# A nanobody against a TNase-like domain-containing protein

The target is a TNase-like domain-containing protein: MVVPASNKLIDYAITGAVEPRTEPIEGRFVTCVGAQRINCVVDGDTFWYRAVKYRISDINTPEIGRPACERERALGLEAQVALLDALNGGDLVMERRERRDTDRYGRKLRVVLHDGRSVGDDMIARGIAHRWEGHKQNWCG

The starting nanobody, numbered sequentially along its chain, is: QLQLVESGGGLVQAGGSMRLSCAASRNVGPDYWGWHRQAPGKQRELVAKIVGGITDYADSVKGRFTISRDNTKNTVYLQMNSLKVEDTAVYYCAAHLENGDEDDWGQGTQVTVSS

All structures and binding effects described here are predicted by computation; none is measured.

## The target's Y105 loop and K53 strand

The first mutant is Y32->F + D103->K. In the starting nanobody, Y32 in CDR1 and D103 in CDR3 both rest against target Y105. D103 also hydrogen-bonds to that tyrosine and forms a salt bridge with target R104.

Predicted affinity falls sharply, so the starting design remains the parent. No reliable bound structure emerges, but lysine would put a positive charge beside an arginine that previously had an acidic partner. That is a plausible cause, although the loss of the Y32 hydroxyl may also count.

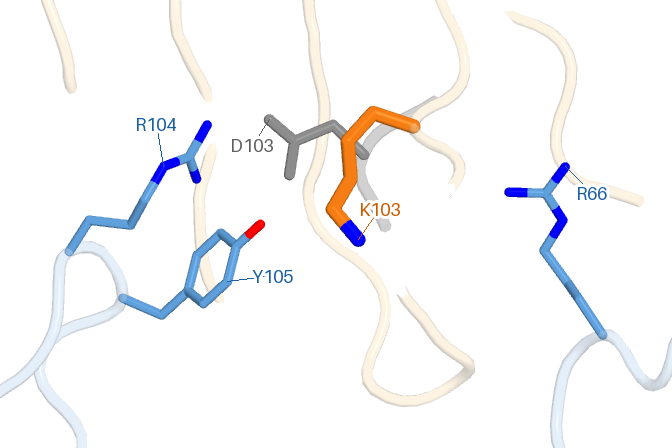
D103->K is laid onto the parent's pose near target R66, R104 and Y105, with the old side chain gray, the new one orange and target residues blue. Throughout, dashed lines are the polar contacts of just the one model drawn; the text goes by what most predictions agree on, which may be fewer bonds.

Next comes V51->W + E98->Q. V51 in CDR2 also touches target Y105. E98 in CDR3 forms salt bridges with target R37 and K53, lies against target V42 and K53, and hydrogen-bonds to target W48.

The result is a large predicted loss, and the parent stays. With the pose uncertain, the reasons are inferences: glutamine keeps glutamate's shape without the charge that two basic neighbors would favor, and tryptophan may overfill a valine's space.

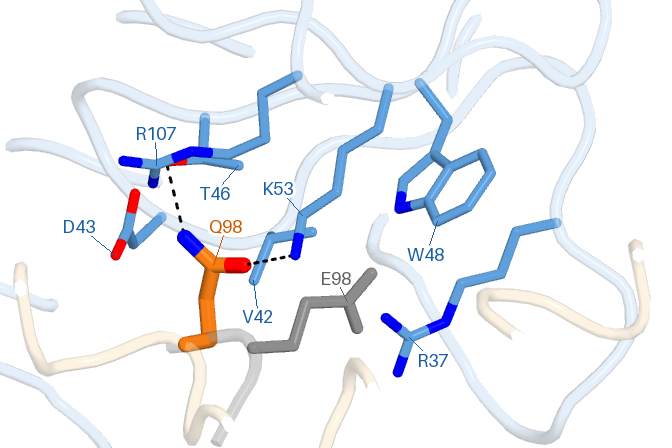
E98->Q is shown among target R37, V42, W48 and K53.

## CDR1 and the target's E63 to R66 loop

G29->F + G100->S replaces two glycines. G29 in CDR1 has no lasting contact with the target, while G100 in CDR3 only grazes target E63.

Predicted affinity rises, and this mutant becomes the parent. S100 hydrogen-bonds to target E63, and the neighboring binder residue N99 gains a backbone-to-backbone hydrogen bond with target G65. Binder E98 and D101 lose their packing against target K53 and K136, respectively. F29 finds no steady partner, so the new hydrogen bonds offer a possible explanation, but neither mutation is tested alone.

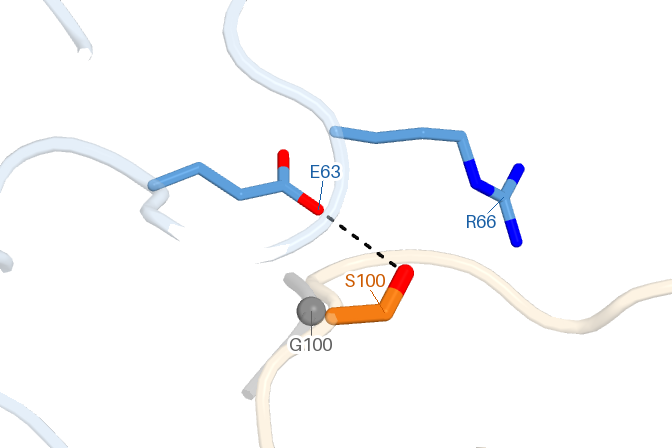
G100->S is shown beside target E63 and R66.

F29->L + S100->H revisits both positions, exchanging the unengaged phenylalanine and the serine that bonds to target E63.

The pair is expected to enhance affinity and is carried forward. L29 touches target A35, H100 lies against target G65 and R66, and binder D101 again packs against target K136. The histidine ring offers more surface than serine, and the added packing across these sites may outweigh the lost hydrogen bond.

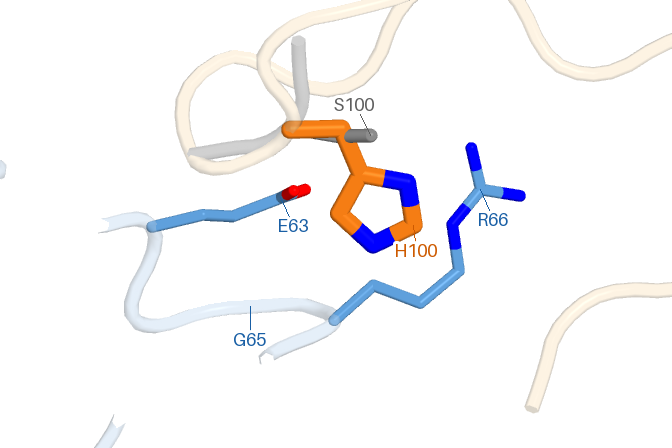
S100->H appears with target E63, G65 and R66.

In Y32->F + D101->I, the tyrosine that leans on target Y105 changes along with a CDR3 aspartate in mixed surroundings. D101 forms a salt bridge with target K136, packs against target K136 and E63, and has a backbone hydrogen bond to the latter. It also sits close to the negative charges of target E63 and E72.

Predicted affinity is far lower, and neither mutation is kept. The mutant cannot be placed with confidence. Isoleucine would relieve the repulsion, but it gives up the salt bridge and puts hydrocarbon among charged groups, which may be a poor exchange.

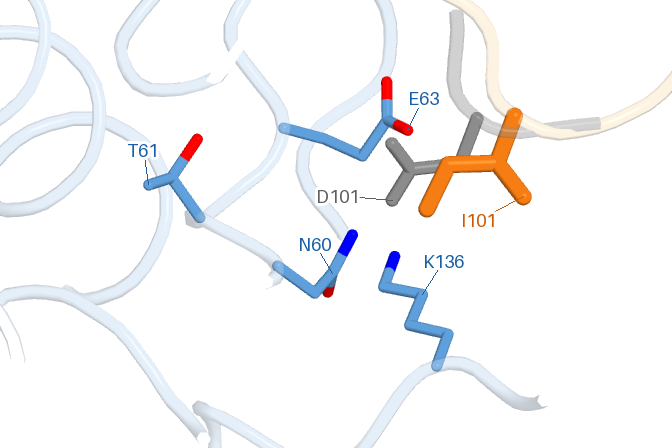
D101->I is drawn near target N60, T61, E63 and K136.

Y32->W + D101->Y puts larger aromatic groups at the same sites, where the parent touches target Y105 through one residue and target E63 and K136 through the other.

This brings a large predicted loss, leaving the parent unchanged. There is no dependable pose to inspect. Crowding is possible, but both replacements of D101 remove its charge, which suggests a shared cause. Both mutants also alter Y32, so the two positions cannot be disentangled.

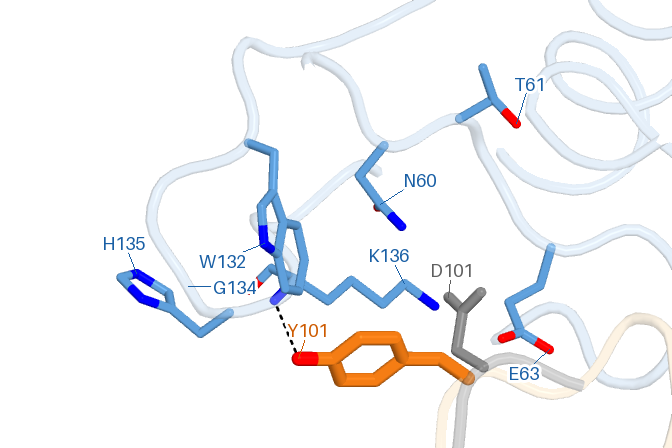
D101->Y is shown with target residues including E63, W132, H135 and K136.

## Around the target's R37, W48 and R66

E98->K + D104->Q changes two CDR3 acids. In the parent, E98 pairs with target R37 and K53, and D104 forms a salt bridge with target R66.

Predicted affinity falls steeply, and the mutant is set aside. Its binding geometry is unresolved. Lysine at 98 would face two positive side chains, while glutamine at 104 cannot form an ion pair, so poorer charge matching is the likely reason.

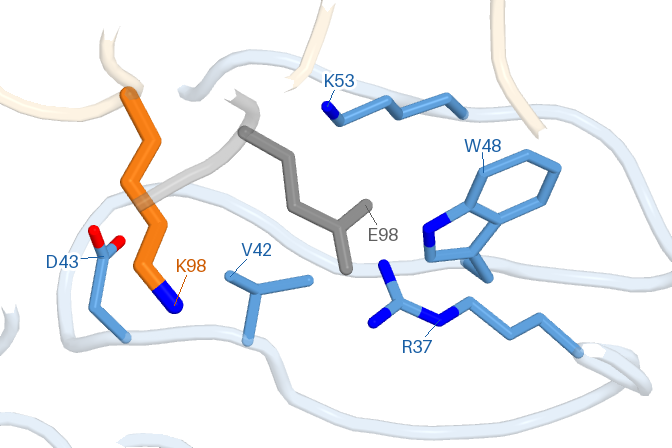
E98->K appears among target R37, V42, D43, W48 and K53.

L29->F + P30->I alters adjacent CDR1 residues. L29 touches target A35, whereas P30 has no steady partner.

Predicted affinity is higher, making this the new parent. F29 now spreads across target A35, R37 and W48, while I30 makes no lasting contact. Elsewhere, binder D31 packs against target W48, binder Y32 hydrogen-bonds to target R104, and binder K49 bonds to that arginine's backbone.

A flat aromatic ring suits the flat groups of arginine and tryptophan. Yet F29 made no steady contact earlier, when proline followed it. Replacing the rigid proline may let CDR1 bring the ring into place, although position 100 also differs between those two designs.

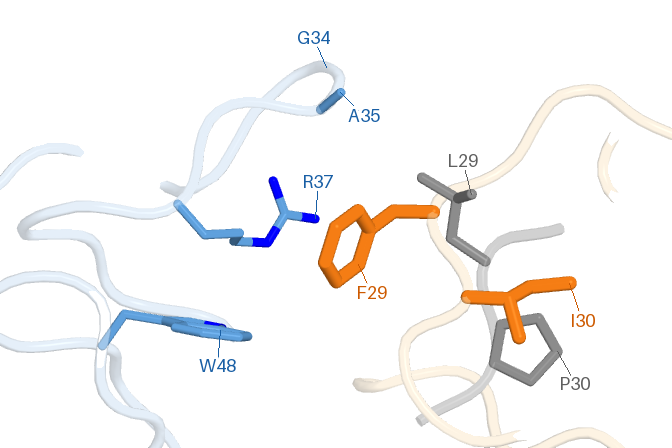
L29->F + P30->I is shown near target G34, A35, R37 and W48.

## The target's R104, Y105 and R66

H96->W + D104->W places two tryptophans in CDR3. The parent's H96 rests against target Y105, and its D104 pairs with target R66.

These mutations are expected to reduce affinity greatly and are not retained. No trustworthy complex is predicted. Tryptophan may be too bulky at 96, and at 104 it removes a salt bridge.

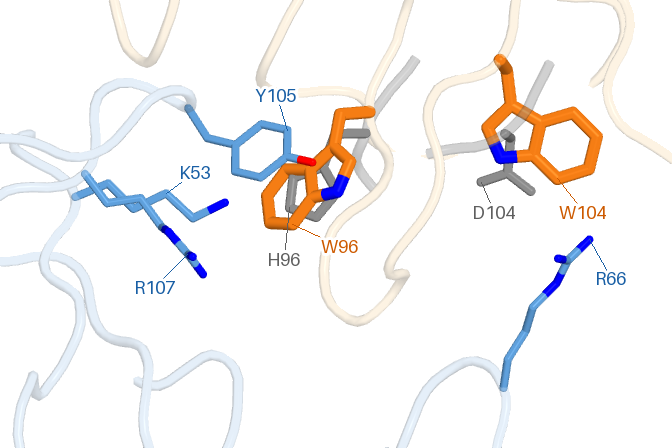
H96->W + D104->W is drawn with target K53, R66, Y105 and R107.

The next pair is Y32->L + E102->T. Y32 packs against target Y105 and hydrogen-bonds to target R104, while E102 in CDR3 makes a backbone hydrogen bond to target R66.

Predicted affinity is much lower, so the parent stands. The pose is again uncertain. Leucine lacks both the ring and the hydroxyl of tyrosine. Threonine could in principle keep a backbone bond, but its branching may alter the loop, and it removes a negative charge near an arginine.

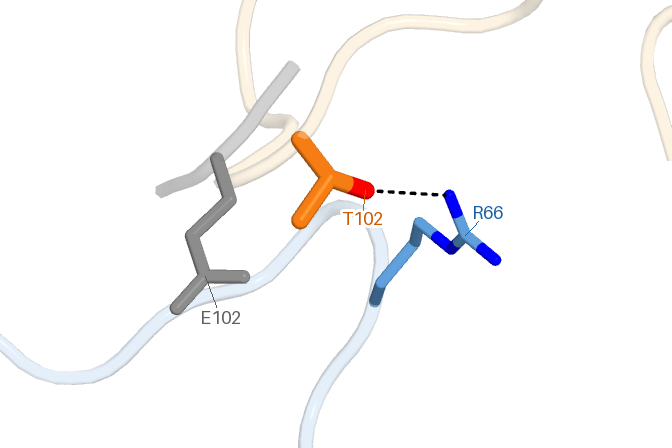
E102->T is shown beside target R66.

D101->Y + D103->W exchanges two aspartates for aromatics. D101 forms a salt bridge with target K136; D103 forms one with target R104 and also contacts target Y105.

A large predicted loss follows, and the parent is kept. Although the model settles on no clear arrangement, the result suggests that extra aromatic surface cannot replace compact, charged side chains at this pair of sites.

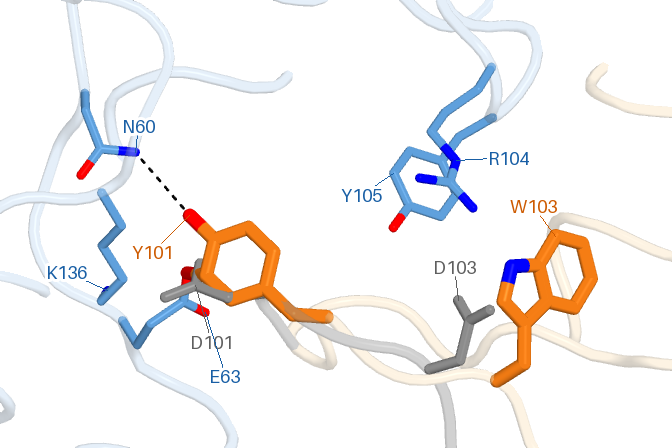
D101->Y + D103->W appears with target N60, E63, R104, Y105 and K136.

## The target's G65 loop and the flanking contacts

In F29->I + H100->S, the residues replaced are the phenylalanine lying on target A35, R37 and W48 and the histidine lying on target G65 and R66. In this parent, H100 also hydrogen-bonds to target R66.

Predicted affinity falls a long way, and both rings stay in the parent. I29 only brushes target R37, and S100 returns to bonding with target E63. Binder D31 loses its packing on target W48, and binder Y32 and K49 lose their bonds to target R104. Serine was part of a predicted gain when it replaced glycine, but here it displaces a residue that appears to do more. The wider losses suggest that one or both rings help seat the nanobody.

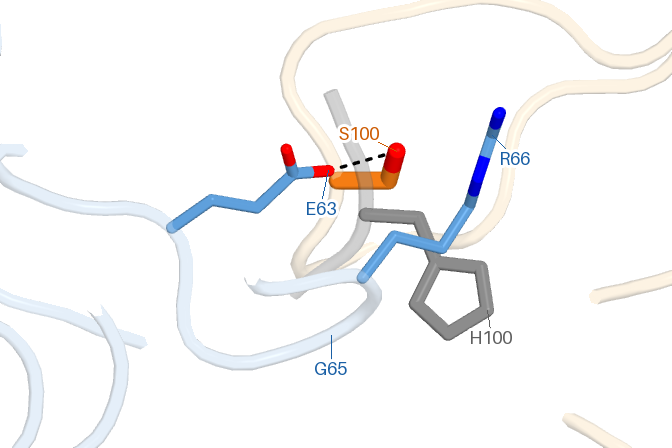
H100->S is shown with target E63, G65 and R66.

H96->M + N99->S changes the histidine against target Y105 and the asparagine that both packs against target G65 and shares a backbone hydrogen bond with it.

Predicted affinity is lower, and the parent remains. M96 keeps contact with target Y105 and adds target R107, but S99 only skims its surroundings. Binder D101 trades its packing and backbone bond at target E63 for salt bridges with target R55 and R107, while approaching the like charge of target D45. Binder Y32 loses its bond to target R104. The new ion pairs apparently do not compensate for a looser fit along the target loop.

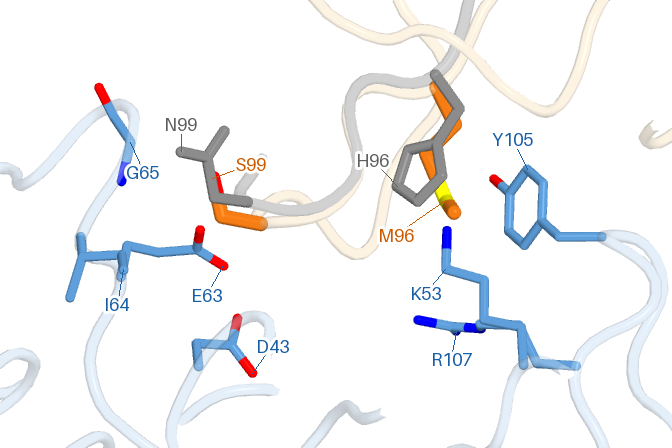
H96->M + N99->S is drawn near target residues including E63, G65, Y105 and R107.

E98->Y + H100->E removes an acid at one CDR3 position and adds one at another. E98 engages target R37, V42, W48 and K53, while H100 contacts target G65 and R66.

The combination is expected to reduce affinity severely and is dropped. Y98 lies against target G65 and R66, away from the glutamate's site, and E100 presses against the like-charged target E63. Binder N99 loses its backbone bond with target G65 and meets target T46 and K53, while binder Y32 and K49 lose their bonds to target R104. CDR3 seems to shift, suggesting that the placement of a charge matters even when net charge is much the same.

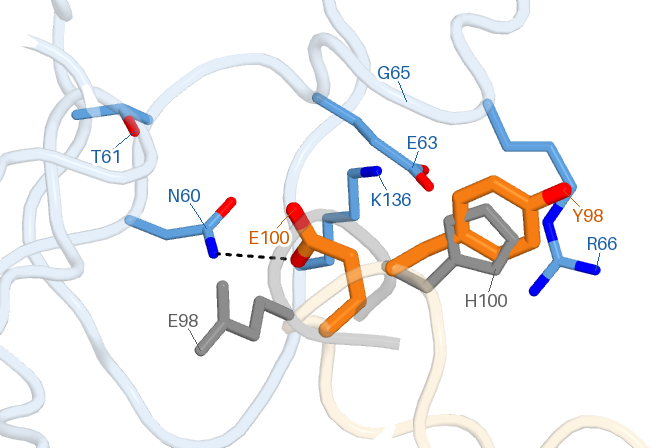
E98->Y + H100->E is shown near target E63, G65, R66 and K136, with the parent laid onto the mutant's pose.

K49->S + D104->Q alters the CDR2 lysine that bonds to the backbone of target R104 and the aspartate paired with target R66.

Predicted affinity falls, and neither mutation is adopted. S49 has no steady contact, probably because it is too short, and Q104 scarcely reaches target R66. Binder H100 and E102 also lose their hydrogen bonds to that arginine, so the D104 salt bridge may help hold it in position for its other partners.

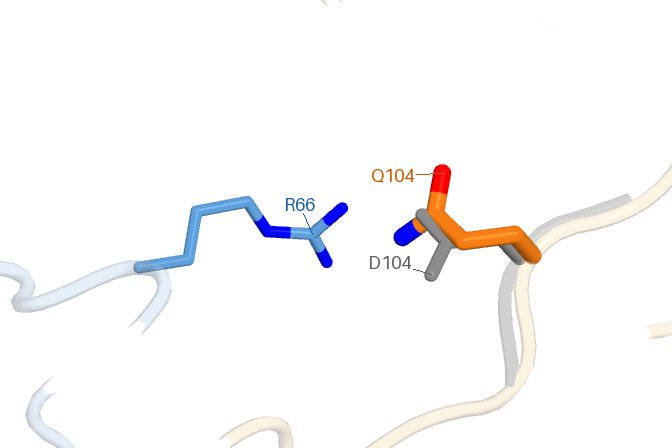
D104->Q is shown beside target R66.

## The whole interface

The best design of the series carries G29->F + P30->I + G100->H relative to the start. Its predicted affinity is far higher, and its interface is modelled with confidence.

Its sequence is: QLQLVESGGGLVQAGGSMRLSCAASRNVFIDYWGWHRQAPGKQRELVAKIVGGITDYADSVKGRFTISRDNTKNTVYLQMNSLKVEDTAVYYCAAHLENHDEDDWGQGTQVTVSS

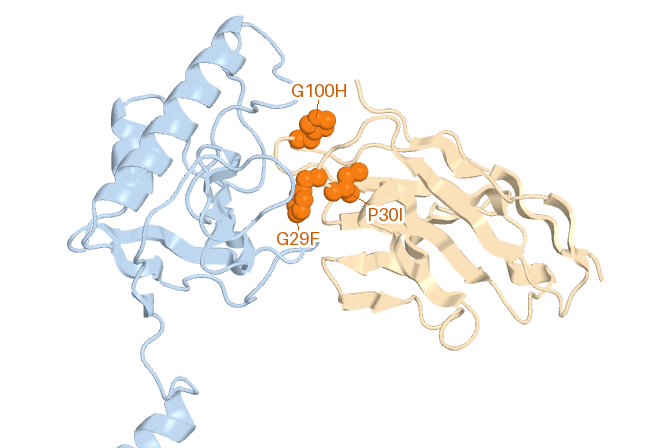
The final complex shows the target in pale blue and the binder in pale orange, with side chains that differ from the start as orange spheres.

Because mutations come in pairs, preferences at single positions remain inferences. The predictions favor an acidic CDR3 matched to the target's basic residues: binder E98 with target R37 and K53, D101 with target K136, D103 with target R104, and D104 with target R66. They also favor binder Y32, V51 and H96 gathered around target Y105, with Y32 and K49 hydrogen-bonding to target R104.

Around this core, the preferred binder has phenylalanine at 29 against target A35, R37 and W48, followed by isoleucine rather than proline. Its N99, H100 and E102 follow target G65 and R66 through packing and hydrogen bonds. The predictions argue against neutralizing or reversing the paired acids, adding an acid at 100 beside target E63, replacing Y32, or introducing tryptophan around target Y105.